# Changing an antibody Fv against an MmcQ/YjbR family protein

A glutamate sat on a target helix, its negative charge right beside a nonpolar patch of methionine, leucine and alanine. The target was an MmcQ/YjbR family DNA-binding protein from Pelagibacterium, and the binder was an antibody Fv. All structures and binding outcomes here were computed predictions, not assay measurements.

Target sequence: MDFDDVFAVASKFPGVVRSTSYGTPSIKLGTKFLLREREPGILALQRPSIDERDMLIEADPGLFFITDHYRDYPYVLVRMDRLTPEHFRALFETIWREKATKSQISAYDR

Starting Fv: VH: QVQLQQSGPRLVRPSQTLSLTCAISGDFDSSKLNLFSWIRQSPSRGLEWLGRTFFGLIVKNDYAVSVKSRITVNPDTSRNQFTLQLNSVTPEDTALYYCARLQWKNKGSYFQYWGQGTLVTVSS VL: QSALTQPASVSGSPGQSITISCTGTSSDFADGESVTWYQQHPDKAPKVLLYYVNKRASGVSSRFSGSKSGNTASLTISGLQAEDQADYHCSSFTSSKQYVFGGGTKLTVL

Predicted starting complex, target first:
């Protein structure tokens, strides 16, 4: 996937907006940061917890990784050239639901 | 609070496929990453992990080496359930079968939620 | 399959402390700390007591404590009570992504 593909999937969720963060393309829920392309082909994606992030890396270390910078932050780095739209949607839905309002969740579930 | 309810036949003939279902209910969020396993228990082998599935997320399943050639675990997110298939069973596959959900907390993991158990006998 | 080694049985009197050992190889203890202890009463599913060597699961009494030295983990039960009579299983997550269990220890309270 490229970032246009990422936004095409994410934009189907209520309240999602495309933005710029730290000079790179990003996606937010309103003002809440969710993800950015921190370097070409590498997505930095917020996760519900460090434990869930570590589980993703254990499951597929070819797709998911971190650097020492992220050791204590609930983020995972994702290789966008190995990421499918279906995988991204599932990963994005989890963090979107955690930060979405009840109204946004109801709109999505209808 | 997650609840796991098991179903399936209690008697299976040798060389056939053992099939069990685990239904998931309670405070369960299918939009989050969830890991489920099948574990069996017998007097001769004790507790034996069989395999795991990442429910609702497409990731590689992992299977115990001892059964890897015969086992399949299938998630069914539309019914909030997952299944065990164990092919070519022998009497040595007679055991009490559990499904369980793995919990992650404070960089550790453990099977916190277990089904009620299903005693499966493999006999002619 | 690698099995963790536990004593088949252990006994103690009410109020005493007992220790149950669990021995494996270095590969059986993936990050060195992936040790979990379960209590199992007759006709019931196992219940987690300790995880990550020495962390108590929610609602578990401080009478249960854990330690590890090299490739041997230990469960200690202090102030032994009649309801502690059960089977105890250790488990680990190996470097080959296998969950392995010990053979179990029957604790008899005298």
């Amino acid at each position: 996937m490229d970032f246009d593909d990422v936004f095409a999937v994410a934009s189907k969720f209520p309240g999602v907006v495309r933005s710029t963060s730290y000079g790179t393309p990003s996606i937010k829920l309103g003002t809440k940061f969710l993800l950015r392309e921190r370097e070409p082909g590498i997505l930095a994606l917020q996760r519900p917890s460090i434990d869930e992030r570590d589980m993703l890396i254990e499951a597929d270390p070819g797709l998911f990784f971190i650097t020492d910078h992220y050791r204590d932050y609930p983020y995972v780095l994702v290789r966008m050239d190995r990421l499918t739209p279906e995988h991204f949607r599932a990963l994005f839905e989890t963090i979107w639901r955690e930060k979405a309002t009840k109204s946004q969740i109801s709109a999505y579930d209808r | 609070q997650v609840q796991l309810q098991q179903s399936g036949p209690r008697l299976v003939r040798p060389s056939q496929t053992l099939s069990l279902t685990c239904a998931i209910s309670g405070d369960f969020d299918s939009s989050k990453l969830n890991l489920f396993s099948w574990i069996r228990q017998s007097p001769s082998r004790g507790l034996e992990w069989l395999g795991r599935t990442f429910f609702g997320l497409i990731v590689k399943n992992d299977y115990a080496v001892s059964v890897k050639s015969r086992i399949t675990v299938n998630p069914d997110t539309s019914r909030n359930q997952f299944t065990l298939q164990l092919n070519s069973v022998t009497p040595e596959d007679t055991a009490l079968y559990y499904c369980a959900r793995l919990q992650w907390k404070n960089k550790g993991s453990y099977f916190q939620y277990w089904g009620q158990g299903t005693l499966v006998t493999v006999s002619s | 399959q690698s099995a963790l080694t536990q004593p088949a049985s252990v006994s103690g009197s009410p109020g005493q402390s007992i220790t149950i050992s669990c021995t494996g190889t270095s590969s059986d203890f993936a990050d060195g700390e992936s040790v979990t202890w379960y209590q199992q009463h007759p006709d019931k599913a196992p219940k987690v007591l300790l995880y990550y060597v020495n962390k108590r699961a929610s609602g578990v009494s401080s009478r249960f404590s854990g330690s590890k030295s090299g490739n041997t983990a230990s469960l200690t039960i202090s102030g032994l009570q009649a309801e502690d009579q059960a089977d105890y299983h250790c488990s680990s997550f190996t470097s080959s992504k296998q969950y392995v269990f010990g053979g179990g220890t029957k604790l008899t309270v005298l």

Binder residues carry H: or L: for the heavy or light chain, numbered sequentially along each rather than by an antibody scheme. Target residues have no prefix. The glutamate was E58, and its neighbours were M55, L56 and A59. Each mutant was compared with the template, meaning the best design up to that point.

## H:L35->Y/H:G56->P/H:K105->H

H:L35 had no lasting target contact, while H:G56 grazed A90 and H:K105 grazed D51. The predicted outcome was essentially no change in affinity.

H:Y35 brushed M55 and E58, H:P56 made no consistent contact, and H:H105 still grazed D51. These marginal contacts probably counted for little, and the starting design remained the template.

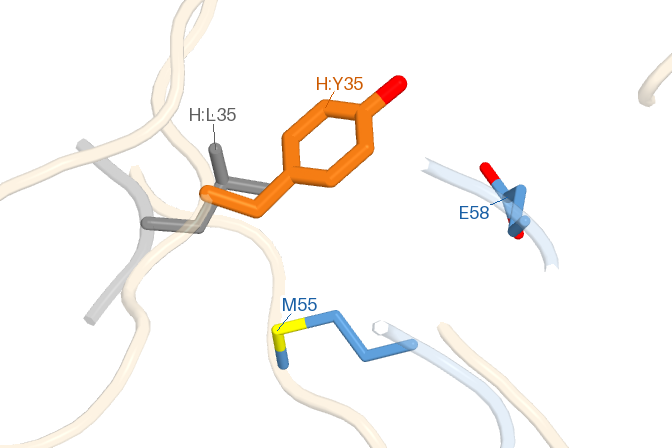
H:L35->Y is shown near M55 and E58, with the old side chain gray, the new one orange and target residues blue. In every panel, a dashed line is a polar contact in that particular model; the text follows the consensus of the predictions, so the two can differ.

## H:R52->Q

H:R52, in CDR-H2, formed a salt bridge with E58. With glutamine there, the modelled association seemed to deteriorate sharply.

The mutant could not be placed reliably on the target. Glutamine can form hydrogen bonds but is neutral, so losing the charge pair was the likely cause.

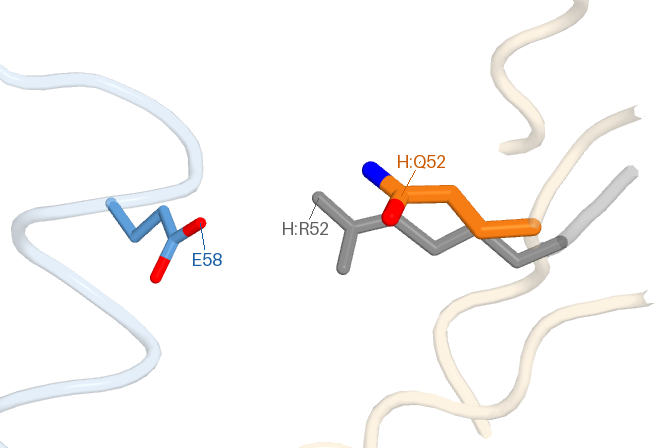
H:R52->Q is shown beside E58.

## H:R52->S

The same arginine, the partner of E58, became serine. The predicted verdict for binding was impairment.

Again no dependable binding geometry emerged. Both neutral replacements pointed to a need for positive charge here, although the contacts did not explain why serine cost less than glutamine.

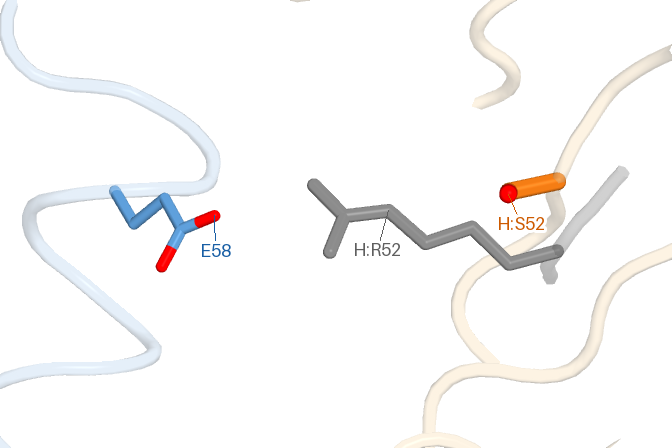
H:R52->S is shown beside E58.

## H:L57->V

H:L57, also in CDR-H2, rested against the helical residues A90 and L91. The predicted outcome was a gain of affinity, and this mutant became the template.

Valine kept both partners. Elsewhere, H:K32 gained a salt bridge to E98 and H:W104 met D54, while H:N106 lost a backbone hydrogen bond to D51. A shorter nonpolar side chain may have let the Fv settle more comfortably.

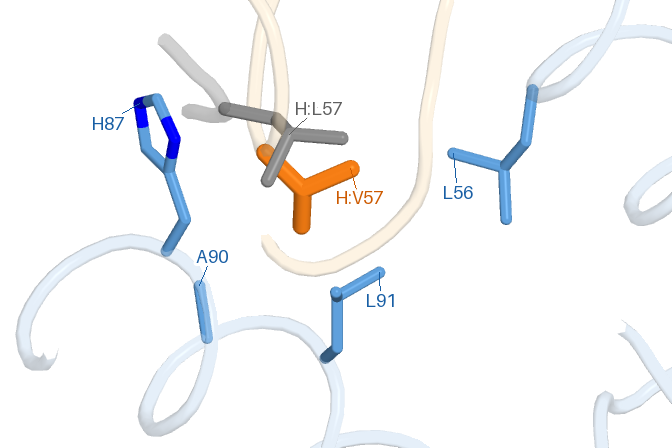
H:L57->V is shown among L56, H87, A90 and L91.

## H:F55->I/H:Q103->Y/L:S95->T

None of the replaced residues, in CDR-H2, CDR-H3 and CDR-L3, touched the target consistently. The computed verdict for binding was improvement, and all three changes were carried forward.

The new residues also lacked stable contacts, but H:F54 now lay against M55, and H:N106 regained its bond to D51. An indirect effect on loop shape was plausible, though no single change could be credited.

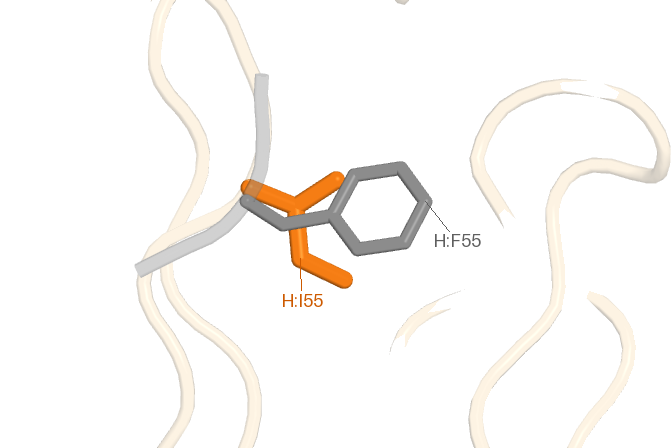
H:F55->I is shown with no target residue close enough to draw.

## H:V57->D

H:V57 sat against A90 and L91. With aspartate in its place, the predicted association seemed to weaken greatly.

H:D57 retained only A90, while H:F54 lost M55 and H:W104 lost D51. Nonpolar neighbours cannot repay the cost of stripping water from a carboxylate, which probably explained the penalty.

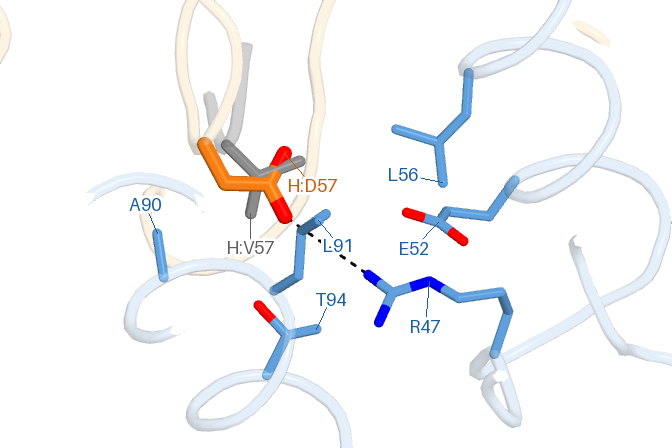
H:V57->D is shown with nearby residues including L56, A90, L91 and T94.

## H:S31->F/H:L33->I/H:F54->R

In the template, H:S31 skimmed T94, H:L33 leaned on M55 and L56, and H:F54 covered M55, E58 and A59. The predicted outcome was a large loss of affinity.

The complex was too uncertain for new contacts to be read. Altering two nonpolar partners of M55, one to a charged residue, may have spoiled the fit, but the added bulk of H:F31 could also have contributed.

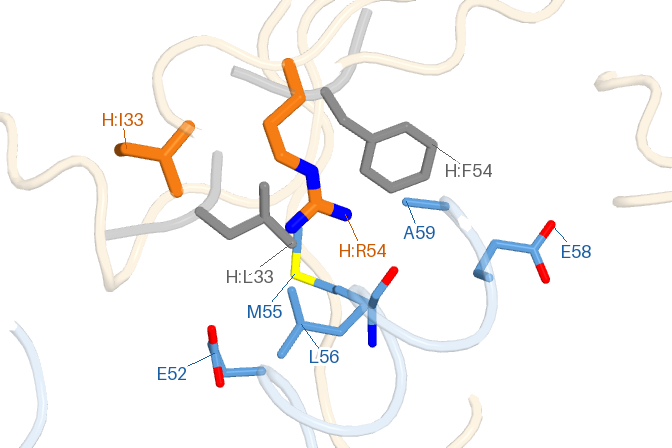
H:F54->R and H:L33->I are overlaid on the template's pose near M55, L56, E58 and A59.

## L:K97->N

L:K97, in CDR-L3, made its own salt bridge to E58 in the template. With asparagine, the modelled association seemed to deteriorate severely.

L:N97 hardly reached E58, and H:F54 came away from both M55 and E58. The long, positive lysine probably helped hold the heavy chain in position as well as pairing with the glutamate.

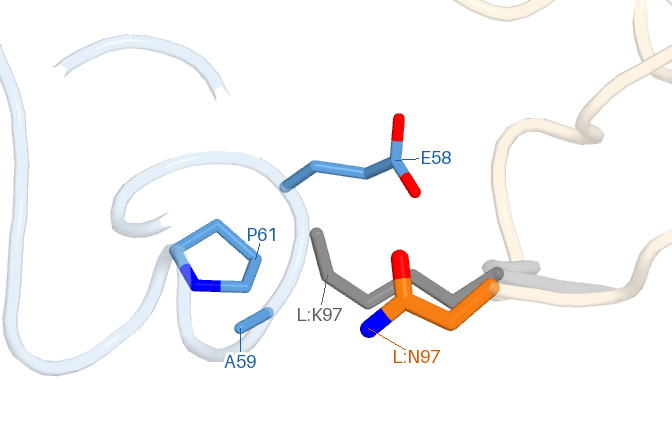
L:K97->N is shown near E58, A59 and P61, with the template overlaid on the mutant's pose.

## H:V57->I/H:I58->L/H:K105->R

H:V57 touched A90 and L91, H:I58 nestled among L56, A59, F64 and H87, and H:K105 grazed D51. The predicted verdict for binding was impairment.

H:I57 and H:R105 kept their predecessors' contacts, but H:L58 held only F64, and H:F54 lost M55. Leucine branches farther from the backbone than isoleucine and may have fitted less well, although that change was not tested alone.

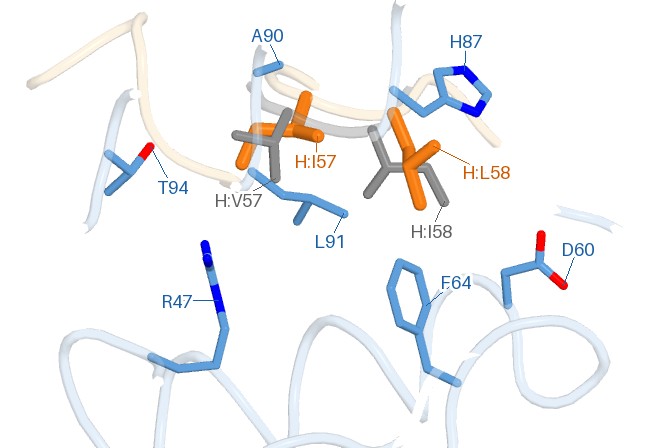
H:V57->I and H:I58->L are shown with residues including F64, H87, A90 and L91.

## H:L35->F/H:V57->K/H:I58->N

H:L35 brushed M55, H:V57 lay on A90 and L91, and H:I58 contacted L56, A59, F64 and H87. The computed outcome was a steep loss of affinity.

No trustworthy arrangement of the complex emerged. Lysine and asparagine were probably poor matches for this largely hydrophobic surface, though their effects could not be separated from that of H:F35.

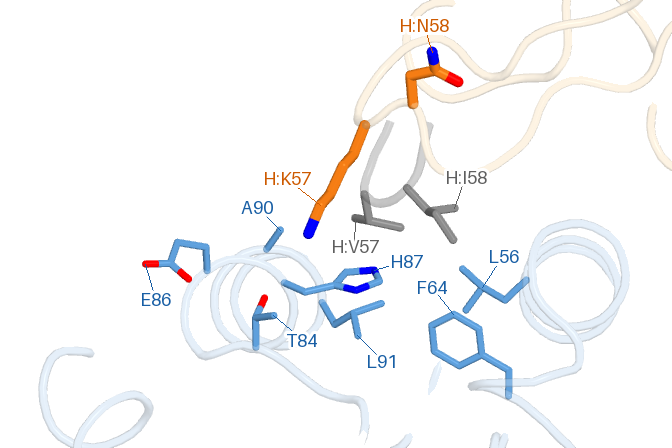
H:V57->K and H:I58->N are overlaid on the template's pose near L56, F64, H87, A90 and L91.

## H:K60->E

H:K60, in CDR-H2, rested on A59. With its charge reversed, the predicted association seemed to worsen greatly.

H:E60 had no lasting target contact. H:R52 lost its packing against E58, and H:F54 left M55 and E58. New contacts from H:L33 to E52, H:L35 to M55 and H:V57 to L56 did not compensate. Repulsion from the acidic helix may have shifted the Fv.

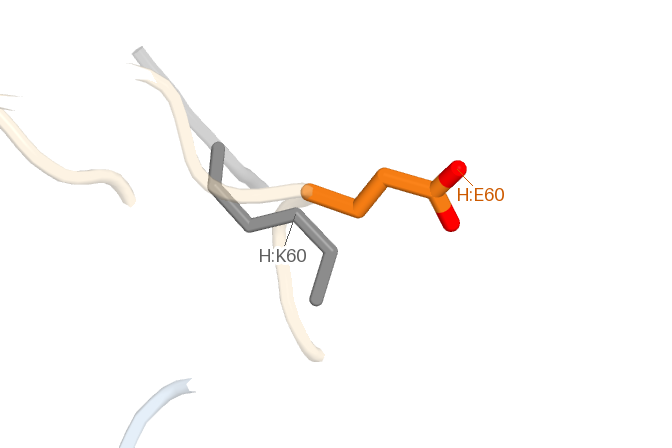
H:K60->E is shown with the template overlaid on the mutant's pose and no target residue close enough to draw.

## H:W104->I

H:W104, in CDR-H3, spread across D51, D54, M55 and E58. Once isoleucine was introduced, the predicted verdict was severe impairment.

H:I104 reached only M55. Being hydrophobic was evidently not enough: the broad tryptophan ring could span successive helical turns, which a compact side chain probably could not.

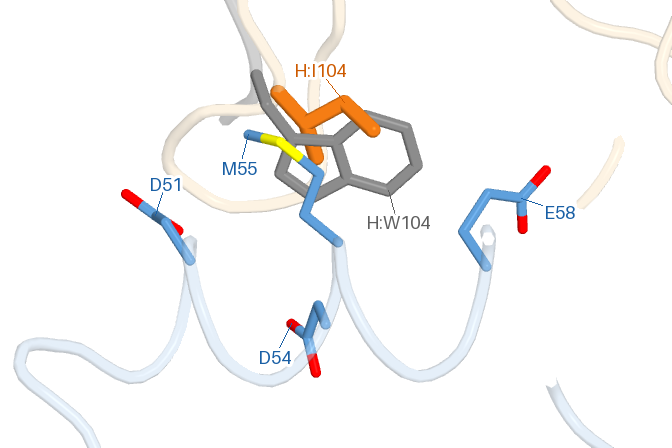
H:W104->I is shown against D51, D54, M55 and E58.

## L:K97->Y

The light-chain lysine that paired with E58 became tyrosine. The predicted outcome was a large loss of affinity.

The mutant's position on the target remained unresolved. Neither a small amide nor a large aromatic ring had stood in for lysine, suggesting that its positive charge mattered.

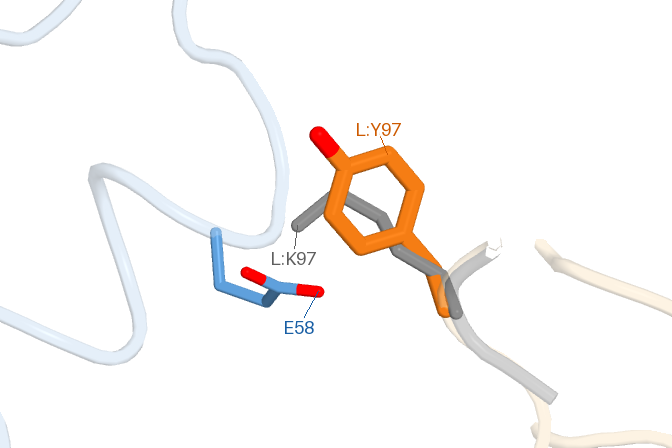
L:K97->Y is overlaid on the template's pose beside E58.

## H:L33->P

H:L33, in CDR-H1, lay against M55 and L56. With proline, the modelled association seemed to deteriorate sharply.

H:P33 touched E52 and M55, and H:I58 gained contact with E86 and a backbone hydrogen bond to H87. However, H:R52 and H:F54 lost their packing against E58, and H:F54 also left M55. Proline's short reach and constrained backbone may have tilted the binder away from the glutamate.

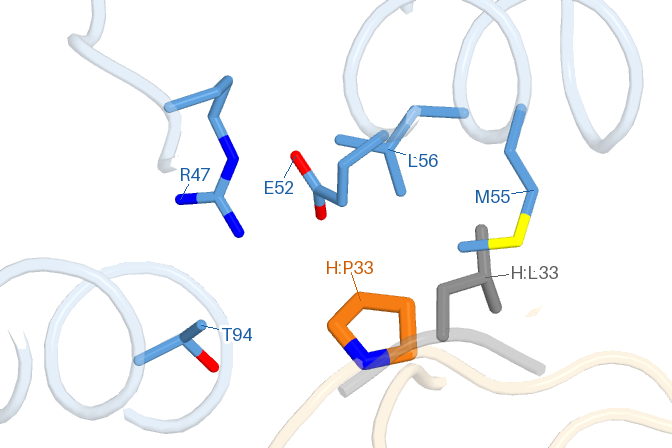
H:L33->P is shown near R47, E52, M55, L56 and T94.

## H:G108->R

H:G108, in CDR-H3, made no regular contact with the target. The computed verdict for binding was a large improvement, and this mutant became the template.

The arginine had no steady partner on the target either. Instead, H:W104 gained a hydrogen bond to the backbone of D51 and H:K107 met D54, while H:I58 lost A59. Replacing a flexible glycine may have steadied the loop, and extra positive charge may have suited the acidic helix from a distance.

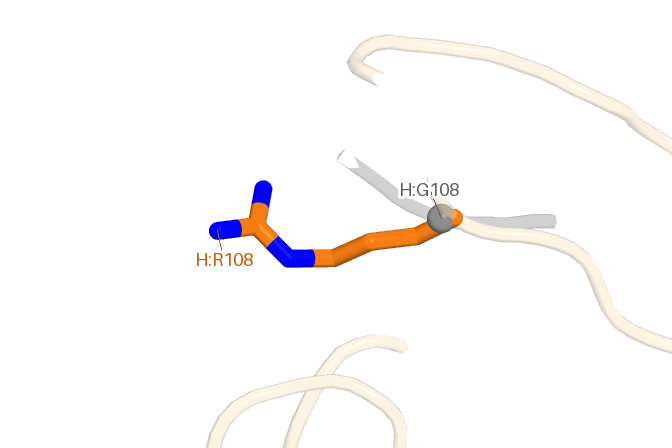
H:G108->R is shown with no target residue near enough to draw.

## H:F54->I

The ring of H:F54, in CDR-H2, covered M55, E58 and A59. The predicted outcome was a loss of affinity.

Isoleucine kept those partners, and H:L35 closed in on M55. Yet H:I58 lost L56, and H:K60 lost its hydrogen bond to the backbone of A59. The flat ring probably supported the surrounding loop better than a branched side chain did.

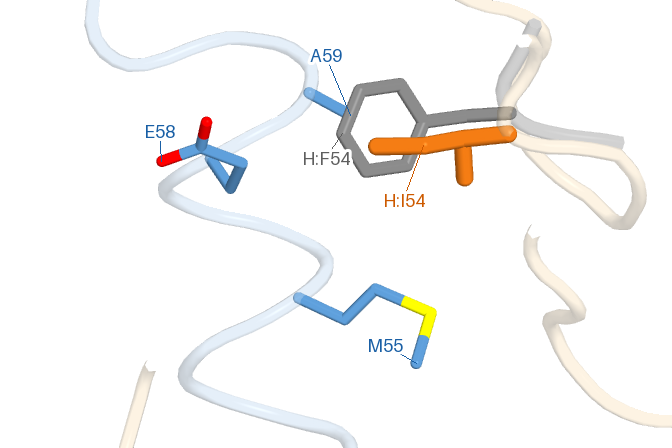
H:F54->I is shown against M55, E58 and A59.

## H:L33->M/H:L35->F/H:V57->Y

H:L33 contacted M55 and L56, H:L35 skimmed M55, and H:V57 sat on A90 and L91. With these changes, the predicted association seemed to weaken greatly.

H:M33 touched E52 and L56; H:F35 reached M55, E58 and A59; and H:Y57 met L56, F64, H87 and L91. Meanwhile, H:F54 lost E58, and H:I58 lost L56 and F64. The new side chains apparently competed for surface that their neighbours had already covered, though no one change could be blamed.

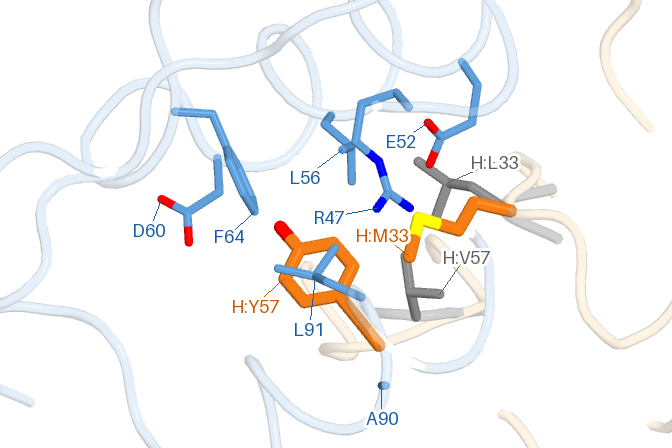
H:V57->Y and H:L33->M are shown with residues including E52, L56, F64 and L91.

## The final template and what the target favored

The best design carried H:F55->I/H:L57->V/H:Q103->Y/H:G108->R/L:S95->T. It was predicted to bind far better than the start, and its interface was modelled with confidence.

Final Fv: VH: QVQLQQSGPRLVRPSQTLSLTCAISGDFDSSKLNLFSWIRQSPSRGLEWLGRTFIGVIVKNDYAVSVKSRITVNPDTSRNQFTLQLNSVTPEDTALYYCARLYWKNKRSYFQYWGQGTLVTVSS VL: QSALTQPASVSGSPGQSITISCTGTSSDFADGESVTWYQQHPDKAPKVLLYYVNKRASGVSSRFSGSKSGNTASLTISGLQAEDQADYHCSSFTTSKQYVFGGGTKLTVL

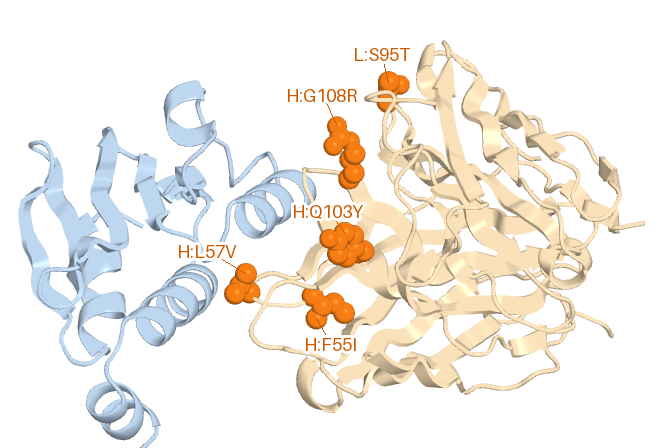
The final complex is shown with the target pale blue, the binder pale orange and the side chains that differ from the start as orange spheres.

The predictions favored positive charge around the acidic helix, with H:R52 and L:K97 pairing with E58 and H:K60 bonding to the backbone of A59. They also favored broad aromatic rings along that helix, with H:W104 spanning D51 to E58 and H:F54 covering M55, E58 and A59. The nonpolar surface was best served by closely fitted aliphatic side chains: H:L33 on M55 and L56, a small H:V57 on A90 and L91, and H:I58 among L56, F64 and H87. Positions without direct contacts also offered room for predicted gains, most clearly H:G108->R.

The predictions argued against neutralizing or reversing the interface's positive charges, shrinking its aromatic rings, or replacing H:L33 with proline. They also disfavored an acidic residue in place of H:V57 and, on the weaker evidence of combined changes, polar or bulky replacements at H:V57 and H:I58.